Student: The target is a TRAM domain-containing protein from Methanosarcinaceae: MSEVNESDRFECVVINVIDSLMWKGVVVEETRSGGRVYFGKVKPDNFNYGPGDILYLGVKKLPYGTEEMSAEVSLYDSEDRKLDWTFI

The starting nanobody, numbered sequentially along its chain, is: QVQLQESGGGLVQPGGSLRLSCAASGSISSLQAVGWYRQPPGKQREWVATIFSSGGTVYADSVKGRFAISRDNAKNTVYLQMNDLKPEDTAVYYCNARELNGQSWGQGTQVTVSS

Predicted starting complex, target first:
Amino acid sequence: MSEVNESDRFECVVINVIDSLMWKGVVVEETRSGGRVYFGKVKPDNFNYGPGDILYLGVKKLPYGTEEMSAEVSLYDSEDRKLDWTFI
Amino acid sequence: QVQLQESGGGLVQPGGSLRLSCAASGSISSLQAVGWYRQPPGKQREWVATIFSSGGTVYADSVKGRFAISRDNAKNTVYLQMNDLKPEDTAVYYCNARELNGQSWGQGTQVTVSS
């Protein structure tokens, strides 16, 4: 059984970019599992991606994580620049 | 850069089906992904579906369950099977190929869903 390494990247697609007066964020779907992740720290003025664009997920397992919140998930561009992160 | 040519558009009644084709001038297996986008009348172009070189597929929520993207590497062609078509699906449909350093667009094919 393989562990998920912090350097591994998983293709995802931007499903939606949410930019309202109250909320700013992006929803992506990971291409192999179909799992969706929401990132809410993305600033729309500096986020140059829209639905259909390809980005990458990285996963870091939390040392004190539970089954319900076990990892930090980060969003990267094709140049491996970190765009946002969240916990799942 | 790969050249793309869409075909298969036309006029169809609500509930009907069409299959769009996107023929590529080069090998589609070497592309990162091929996608379909559409531009409804008077609206911005919107993403529809993507198929990756790995075979993975992702769909916009508005078409999930009704549209299916697929490919035939031997024919260098990507397909969009559109079922249960609705008037809201009326648009010019564009094929898009993504490479490491850029993307290419086809010229578009018109789909009109009208009673």
């Amino acid at each position: 059984m393989s562990e998920v390494n912090e350097s591994d990247r998983f293709e995802c697609v931007v499903i939606n970019v949410i930019d309202s007066l109250m909320w700013k964020g992006v929803v992506v779907e990971e291409t192999r599992s179909g799992g969706r992740v929401y990132f809410g720290k993305v600033k729309p003025d500096n986020f140059n991606y829209g639905p259909g664009d390809i980005l990458y997920l990285g996963v870091k397992k939390l040392p004190y994580g539970t089954e319900e919140m076990s990892a930090e998930v980060s969003l990267y561009d094709s140049e491996d620049r970190k765009l946002d992160w969240t916990f799942i | 850069q790969v050249q793309l040519q869409e075909s298969g558009g036309g006029l169809v009644q609500p509930g009907g089906s069409l299959r769009l084709s996107c023929a590529a001038s080069g090998s589609i297996s070497s592309l990162q992904a091929v996608g379909w986008y559409r531009q409804p009348p008077g609206k911005q172009r919107e993403w529809v579906a993507t198929i990756f070189s790995s075979g993975g597929t992702v769909y916009a929520d508005s078409v999930k369950g009704r549209f299916a993207i697929s490919r035939d590497n031997a024919k260098n062609t990507v397909y969009l099977q559109m079922n249960d078509l609705k008037p809201e699906d009326t648009a010019v449909y564009y094929c898009n190929a993504r490479e490491l350093n850029g993307q290419s667009w086809g010229q578009g094919t018109q789909v009109t869903v009208s009673s």

Tutor: Every structure and binding effect we discuss is inferred by computation, not observed in an experiment.

Student: What does Gly56Asn in the binder do to binding?

Tutor: It is predicted to strengthen it. Gly56, in CDR2, has no side chain and only grazes Thr31 in a loop of the target. Asparagine reaches out and rests against that threonine, probably filling space that glycine leaves empty, with a neutral amide that suits a polar neighbour. This mutant becomes the parent sequence.

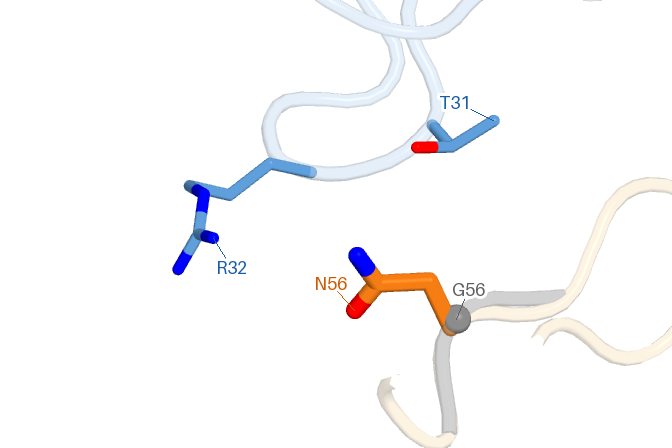
Gly56Asn beside target Thr31 and Arg32, with the old side chain in gray, the new one in orange and target residues in blue. Dashes in these pictures mark polar contacts in a single prediction; the text goes by what most predictions agree on, which may be fewer bonds.

Student: Were the binder to carry Arg98Lys, how would it fare against the parent sequence?

Tutor: Likely on par, by the prediction. Arg98, in CDR3, forms a salt bridge with the target's Asp53 and lies against its Ile54. Lysine keeps the Ile54 contact but shows no salt bridge. It is still positive, so a looser attraction to Asp53 may be enough. The parent keeps arginine.

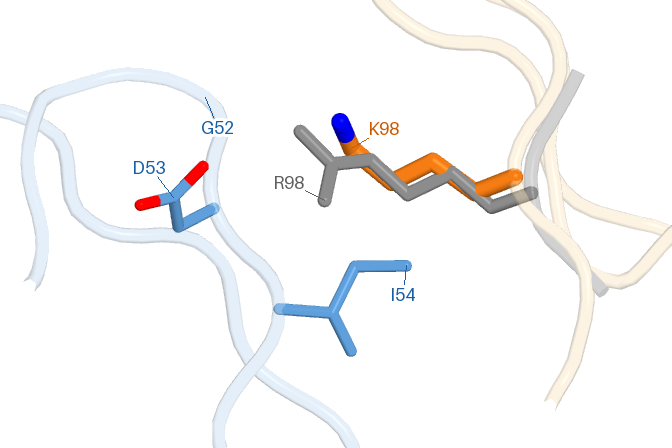
Arg98Lys with target Gly52, Asp53 and Ile54.

Student: For the Phe52Arg mutant, which way does binding move?

Tutor: Sharply downward, in the prediction. Phe52, in CDR2, sits among the target's Glu11, Val13, Thr31 and Ile54. With arginine there, the binder has no reliable docked position. Glu11 might look like a partner for a positive charge, but Val13 and Ile54 are hydrophobic, and covering them with a charged group is probably costly. Phenylalanine stays.

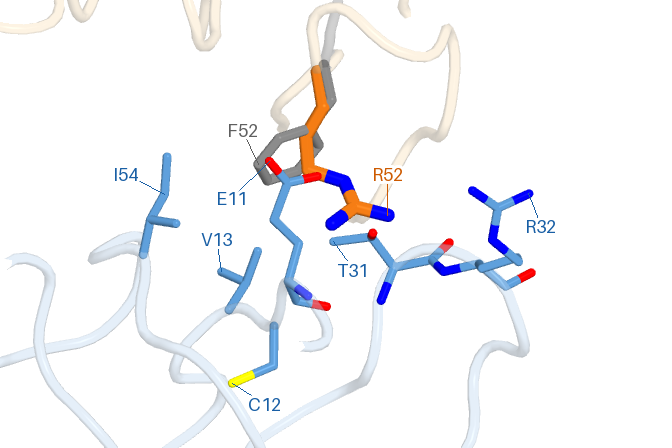
Phe52Arg laid onto the parent's pose, with target Glu11, Val13, Thr31 and Ile54 among the residues drawn.

Student: What verdict would you give Gln32Leu?

Tutor: Very unfavourable; computed binding falls a long way. The binder's Gln32, in CDR1, touches the target's Ile54 and hydrogen-bonds to its Tyr56. Leucine cannot make that bond, and the mutant cannot be placed on the target with confidence. Either the missing bond or leucine's shape could be responsible, and this swap alone cannot separate them. It is dropped.

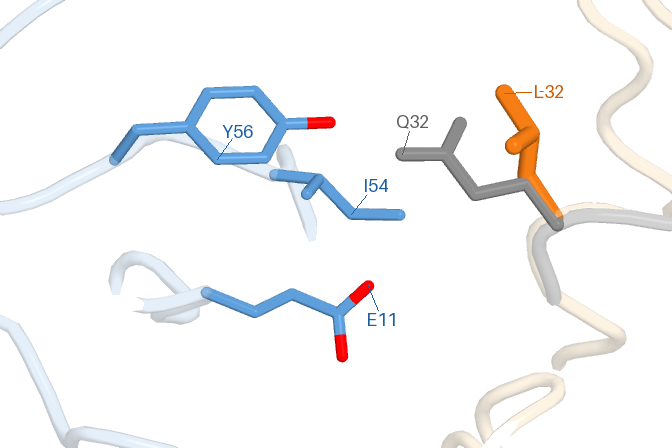
Gln32Leu overlaid on the parent's pose, near target Glu11, Ile54 and Tyr56.

Student: Rank Asn56Asp against the parent sequence: which binds more strongly?

Tutor: The parent is predicted to, by a wide margin. Aspartate meets the target's Thr31 just as asparagine does, so the contacts don't explain the drop. The two are nearly the same shape, which points to charge. An acid may be hard to strip of water here, or unwelcome on a target face that already carries Glu11 and Glu29. Asparagine remains.

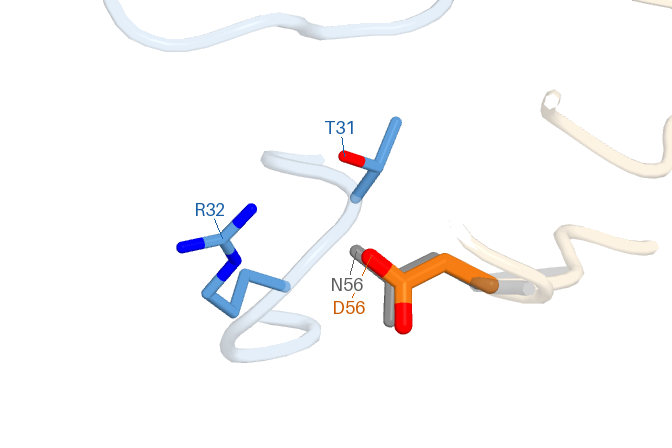
Asn56Asp next to target Thr31 and Arg32.

Student: What does Phe52His do to binding?

Tutor: It greatly weakens predicted binding, so the swap is discarded. Histidine keeps a flat ring, but a smaller and more polar one, and no dependable complex emerges. A ring alone seems not to be enough: the target's Val13 and Ile54 probably need the nonpolar surface that phenylalanine offers.

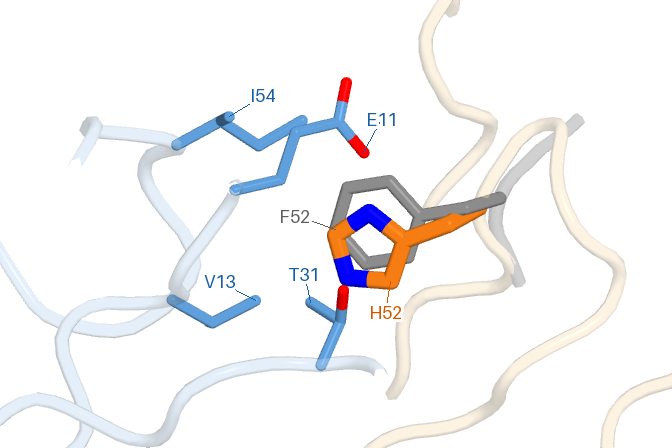
Phe52His amid target Glu11, Val13, Thr31 and Ile54.

Student: How would a binder with Arg98Pro fare?

Tutor: Likely far worse than the parent, with no trustworthy pose in the model. Proline has neither the charge to pair with the target's Asp53 nor arginine's long stem to lay against Ile54. It also restricts the backbone and could reshape CDR3, so several causes are possible. Arginine is retained.

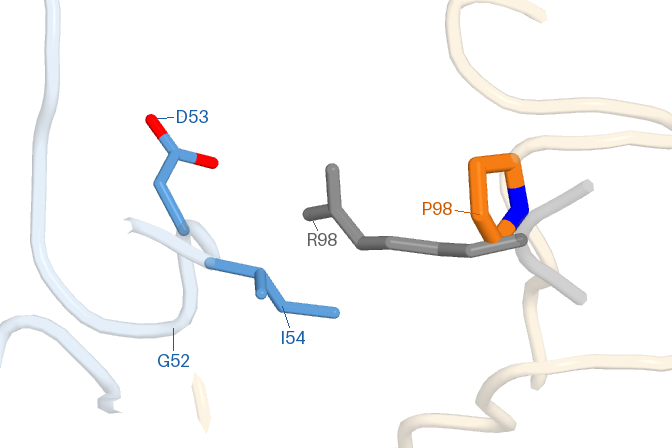
Arg98Pro superimposed on the parent's pose, with target Gly52, Asp53 and Ile54.

Student: In which direction does Ala33Trp take binding?

Tutor: Steeply down, as computed. Ala33, in CDR1, only brushes the target's Ile54, which might suggest room for a bigger hydrophobic group. Yet with tryptophan the binder finds no convincing placement. The gap is probably much too small for a double ring, and the parent keeps alanine.

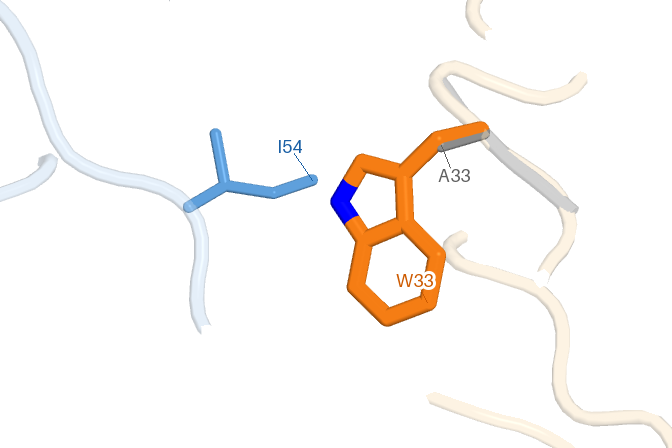
Ala33Trp laid onto the parent's pose beside target Ile54.

Student: And your verdict on Ala33Tyr?

Tutor: Unfavourable; predicted binding drops heavily, and again the docking is uncertain. Tyrosine has a single ring and a hydroxyl, but it is still far larger than the methyl group that alanine points toward the target's Ile54. Crowding would explain both aromatic swaps. Alanine stays.

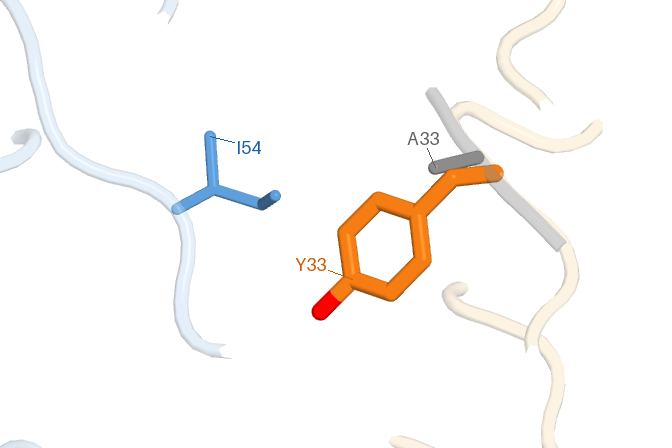
Ala33Tyr near target Ile54.

Student: Which binds more strongly, the Phe52Leu mutant or the parent sequence?

Tutor: The mutant appears stronger in the prediction. Leucine reaches the same target residues as phenylalanine: Glu11, Val13, Thr31 and Ile54. Elsewhere, the binder's Arg98 now presses against Asp53 as well as forming its salt bridge. A plausible reading is that a smaller, equally nonpolar side chain lets the surfaces settle closer together. The parent sequence now carries both Leu52 and Asn56.

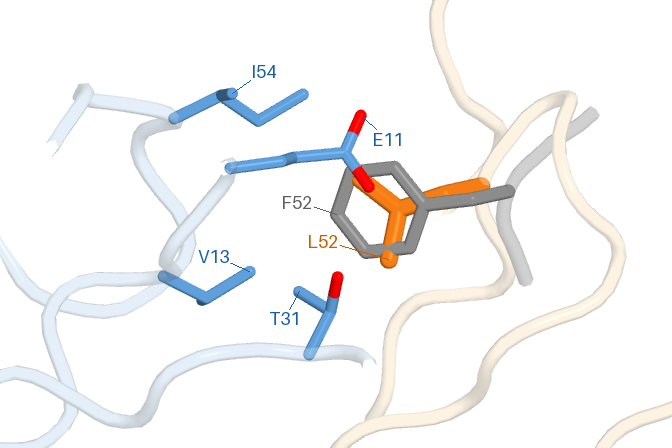
Phe52Leu surrounded by target Glu11, Val13, Thr31 and Ile54.

Student: What does Arg98Lys do on this new parent?

Tutor: Nothing notable; predicted binding holds steady. This time lysine does form the salt bridge with the target's Asp53, and it stays against Ile54, though it lacks arginine's extra packing with Asp53. Both residues offer a long stem ending in a positive charge, which seems to be what counts. With nothing gained, arginine stays.

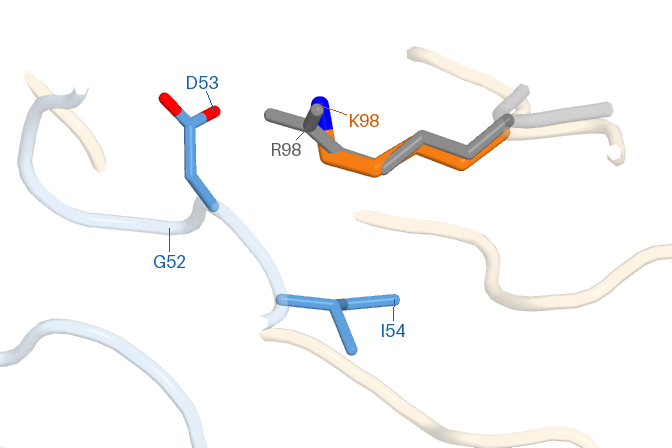
Arg98Lys in the Leu52 binder, with target Gly52, Asp53 and Ile54.

Student: Were the binder to carry Asn101Arg, how would it compare?

Tutor: It is expected to match the parent. Position 101 is in CDR3, but neither asparagine nor arginine keeps any lasting contact with the target. An added positive charge apparently does little without a partner in reach, and the swap is not kept.

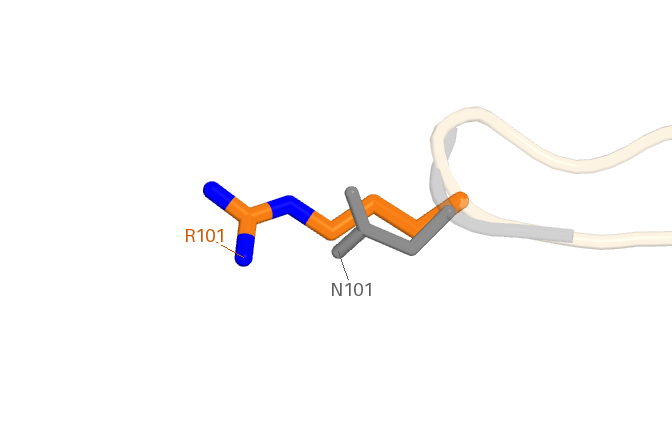
Asn101Arg, with no target residue near enough to draw.

Student: Which way does binding go with Leu100Arg?

Tutor: Neither way, by the prediction. This neighbouring CDR3 position also stays clear of the target before and after the swap. Even trading a hydrophobic residue for a charged one makes no real difference, suggesting that this stretch of the loop contributes little. The parent is unchanged.

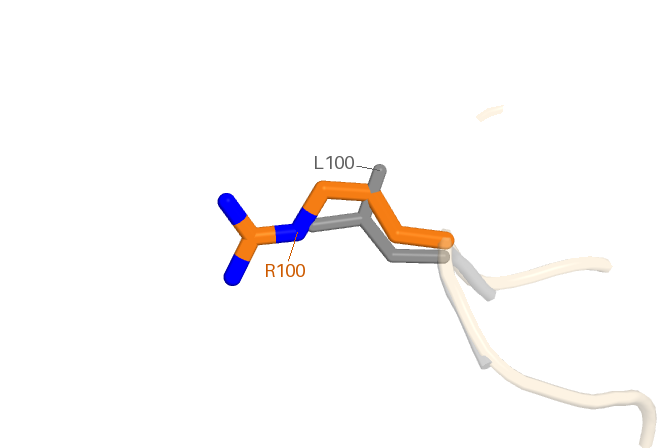
Leu100Arg, with no target residue within drawing range.

Student: How do you judge Val58Asp?

Tutor: Strongly unfavourable in the model. Val58, in CDR2, nestles against the target's Val13, Glu29 and Thr31, and with aspartate the binder loses any well-defined pose. The swap takes a hydrophobic partner away from Val13 and puts a negative charge by Glu29. Both probably hurt, and valine is kept.

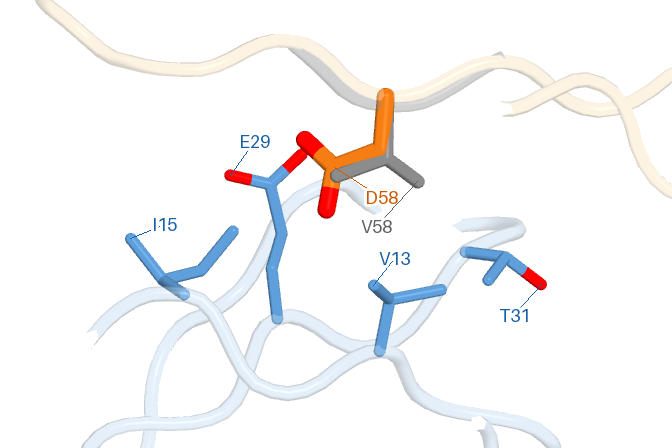
Val58Asp overlaid on the parent's pose, with target Val13, Ile15, Glu29 and Thr31.

Student: Rank Arg98Gln against the parent sequence.

Tutor: The parent is predicted to bind much more strongly, and it stands. Glutamine still touches the target's Ile54 but loses both the salt bridge and the packing with Asp53. The first lysine mutant also showed only the Ile54 contact, yet held steady. The likeliest difference is the positive charge itself, which can attract Asp53 even without a fixed bridge.

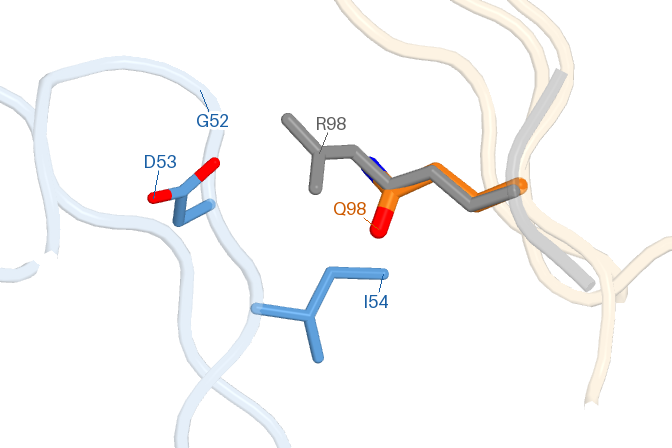
Arg98Gln alongside target Gly52, Asp53 and Ile54.

Student: What does Leu52Met do to binding?

Tutor: Very little, as computed. Methionine keeps leucine's contacts with the target's Glu11, Thr31 and Ile54, while the one with Val13 slips away. It is nonpolar, flexible and similar in size, so it presumably covers the patch well enough. Leucine remains in the parent.

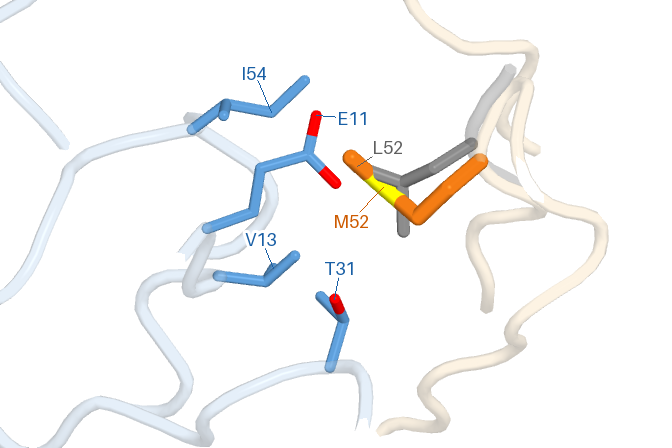
Leu52Met among target Glu11, Val13, Thr31 and Ile54.

Student: How would Ala33Trp fare now that position 52 is leucine?

Tutor: Likely far worse than the parent, according to the model. Tryptophan does make fuller contact with the target's Ile54 than alanine, but its neighbours pay for it. The binder's Gln32 loses both Ile54 and the hydrogen bond to Tyr56, and Leu52 loses Val13. The ring seems to wedge the surfaces apart, so the swap is set aside.

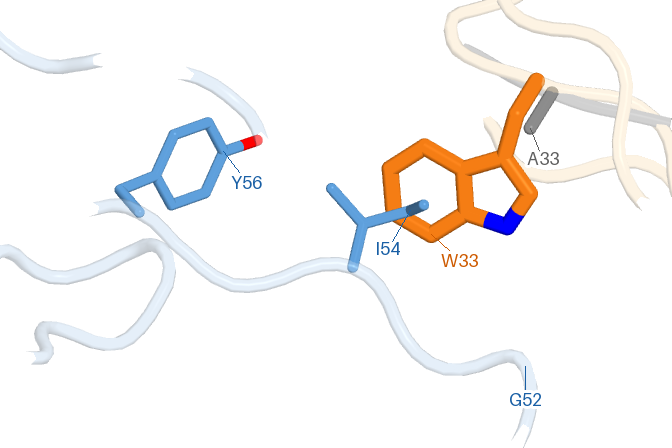
Ala33Trp in the Leu52 binder, with target Gly52, Ile54 and Tyr56.

Student: For Gln32Ile, what is the direction of any change?

Tutor: No clear change is predicted. Isoleucine gives up the hydrogen bond to the target's Tyr56 and only skims Ile54, while the binder's Asn56 gains a hydrogen bond to Thr31, which may compensate. So the Tyr56 bond is not indispensable, at least here. The contacts don't settle why leucine fared so much worse; it differs in branching and was placed in the Phe52 parent. Glutamine stays.

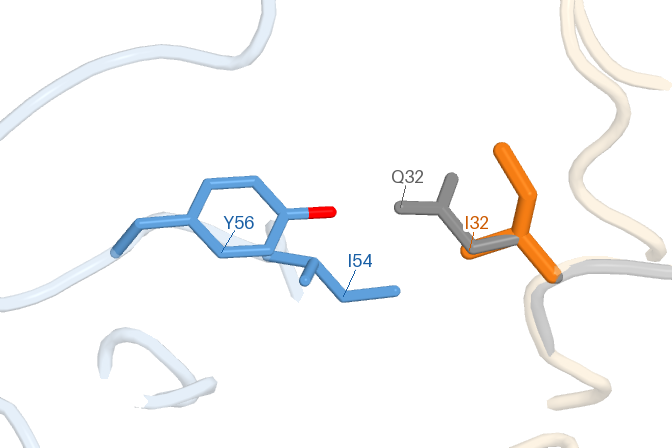
Gln32Ile with target Ile54 and Tyr56.

Student: What verdict would you give Leu52Gln?

Tutor: Unfavourable; predicted binding falls a great deal. Glutamine still touches the target's Glu11 and Thr31, and even hydrogen-bonds to both, but it loses Val13 and Ile54. Those new bonds probably just replace ones made with water, while the hydrophobic residues lose their cover. That fits the poor showing of arginine and histidine here. Leucine is kept.

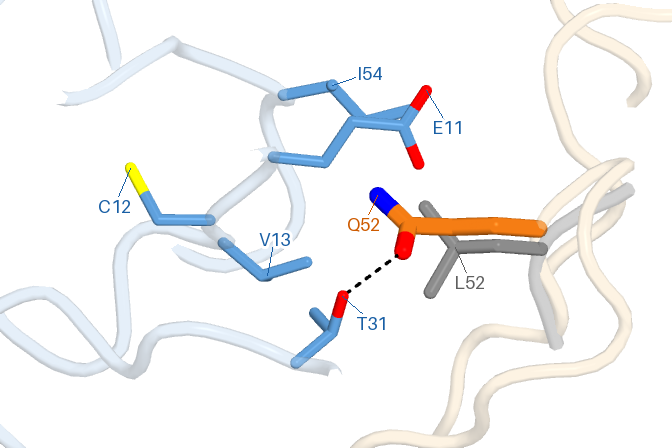
Leu52Gln with target Glu11, Cys12, Val13, Thr31 and Ile54.

Student: Which design comes out best overall?

Tutor: The one carrying Gly56Asn and Phe52Leu. It is predicted to bind far better than the starting nanobody, with a confidently modelled interface. Its sequence is: QVQLQESGGGLVQPGGSLRLSCAASGSISSLQAVGWYRQPPGKQREWVATILSSGNTVYADSVKGRFAISRDNAKNTVYLQMNDLKPEDTAVYYCNARELNGQSWGQGTQVTVSS

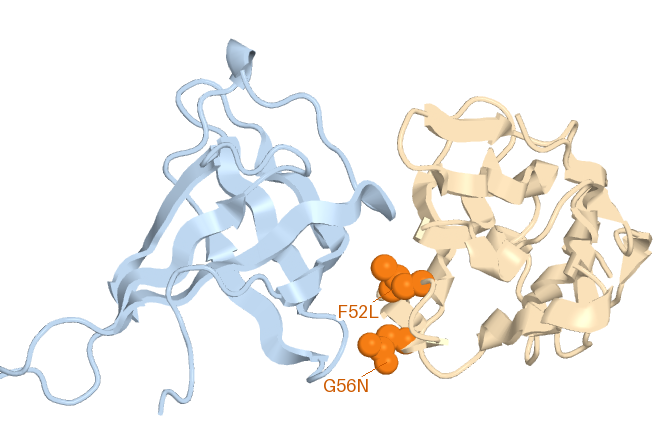
The whole final complex, with the target in pale blue, the binder in pale orange and the side chains that differ from the start as orange spheres.

Student: So what does this target want from a binder?

Tutor: The predictions favor nonpolar cover for the strand residues Val13 and Ile54. At binder position 52, leucine does better than phenylalanine, and methionine is about equal to leucine. Valine suits position 58, against Val13. Around this patch, they favor a long, positive side chain at 98, arginine or lysine, facing the target's Asp53, and a neutral asparagine at 56 against its Thr31. Position 33 does best left as alanine, and 32 accepts glutamine or isoleucine.

The binder's framework takes part too. Trp47 lies over the target's Val13, Ile15, Pro51 and Gly52. Asp61 forms a salt bridge with the target's Arg36, and Lys64 forms one with Glu29, though it also sits near the like-charged Arg36. No swap tests these positions, so their importance is inferred from contacts alone.

The predictions argue against polar or charged residues at 52, aspartate at 56 or 58, bulky aromatics at 33, losing the positive charge at 98 and, on the earlier parent at least, leucine at 32. Adding arginine at 100 or 101, out of the target's reach, brings no expected gain.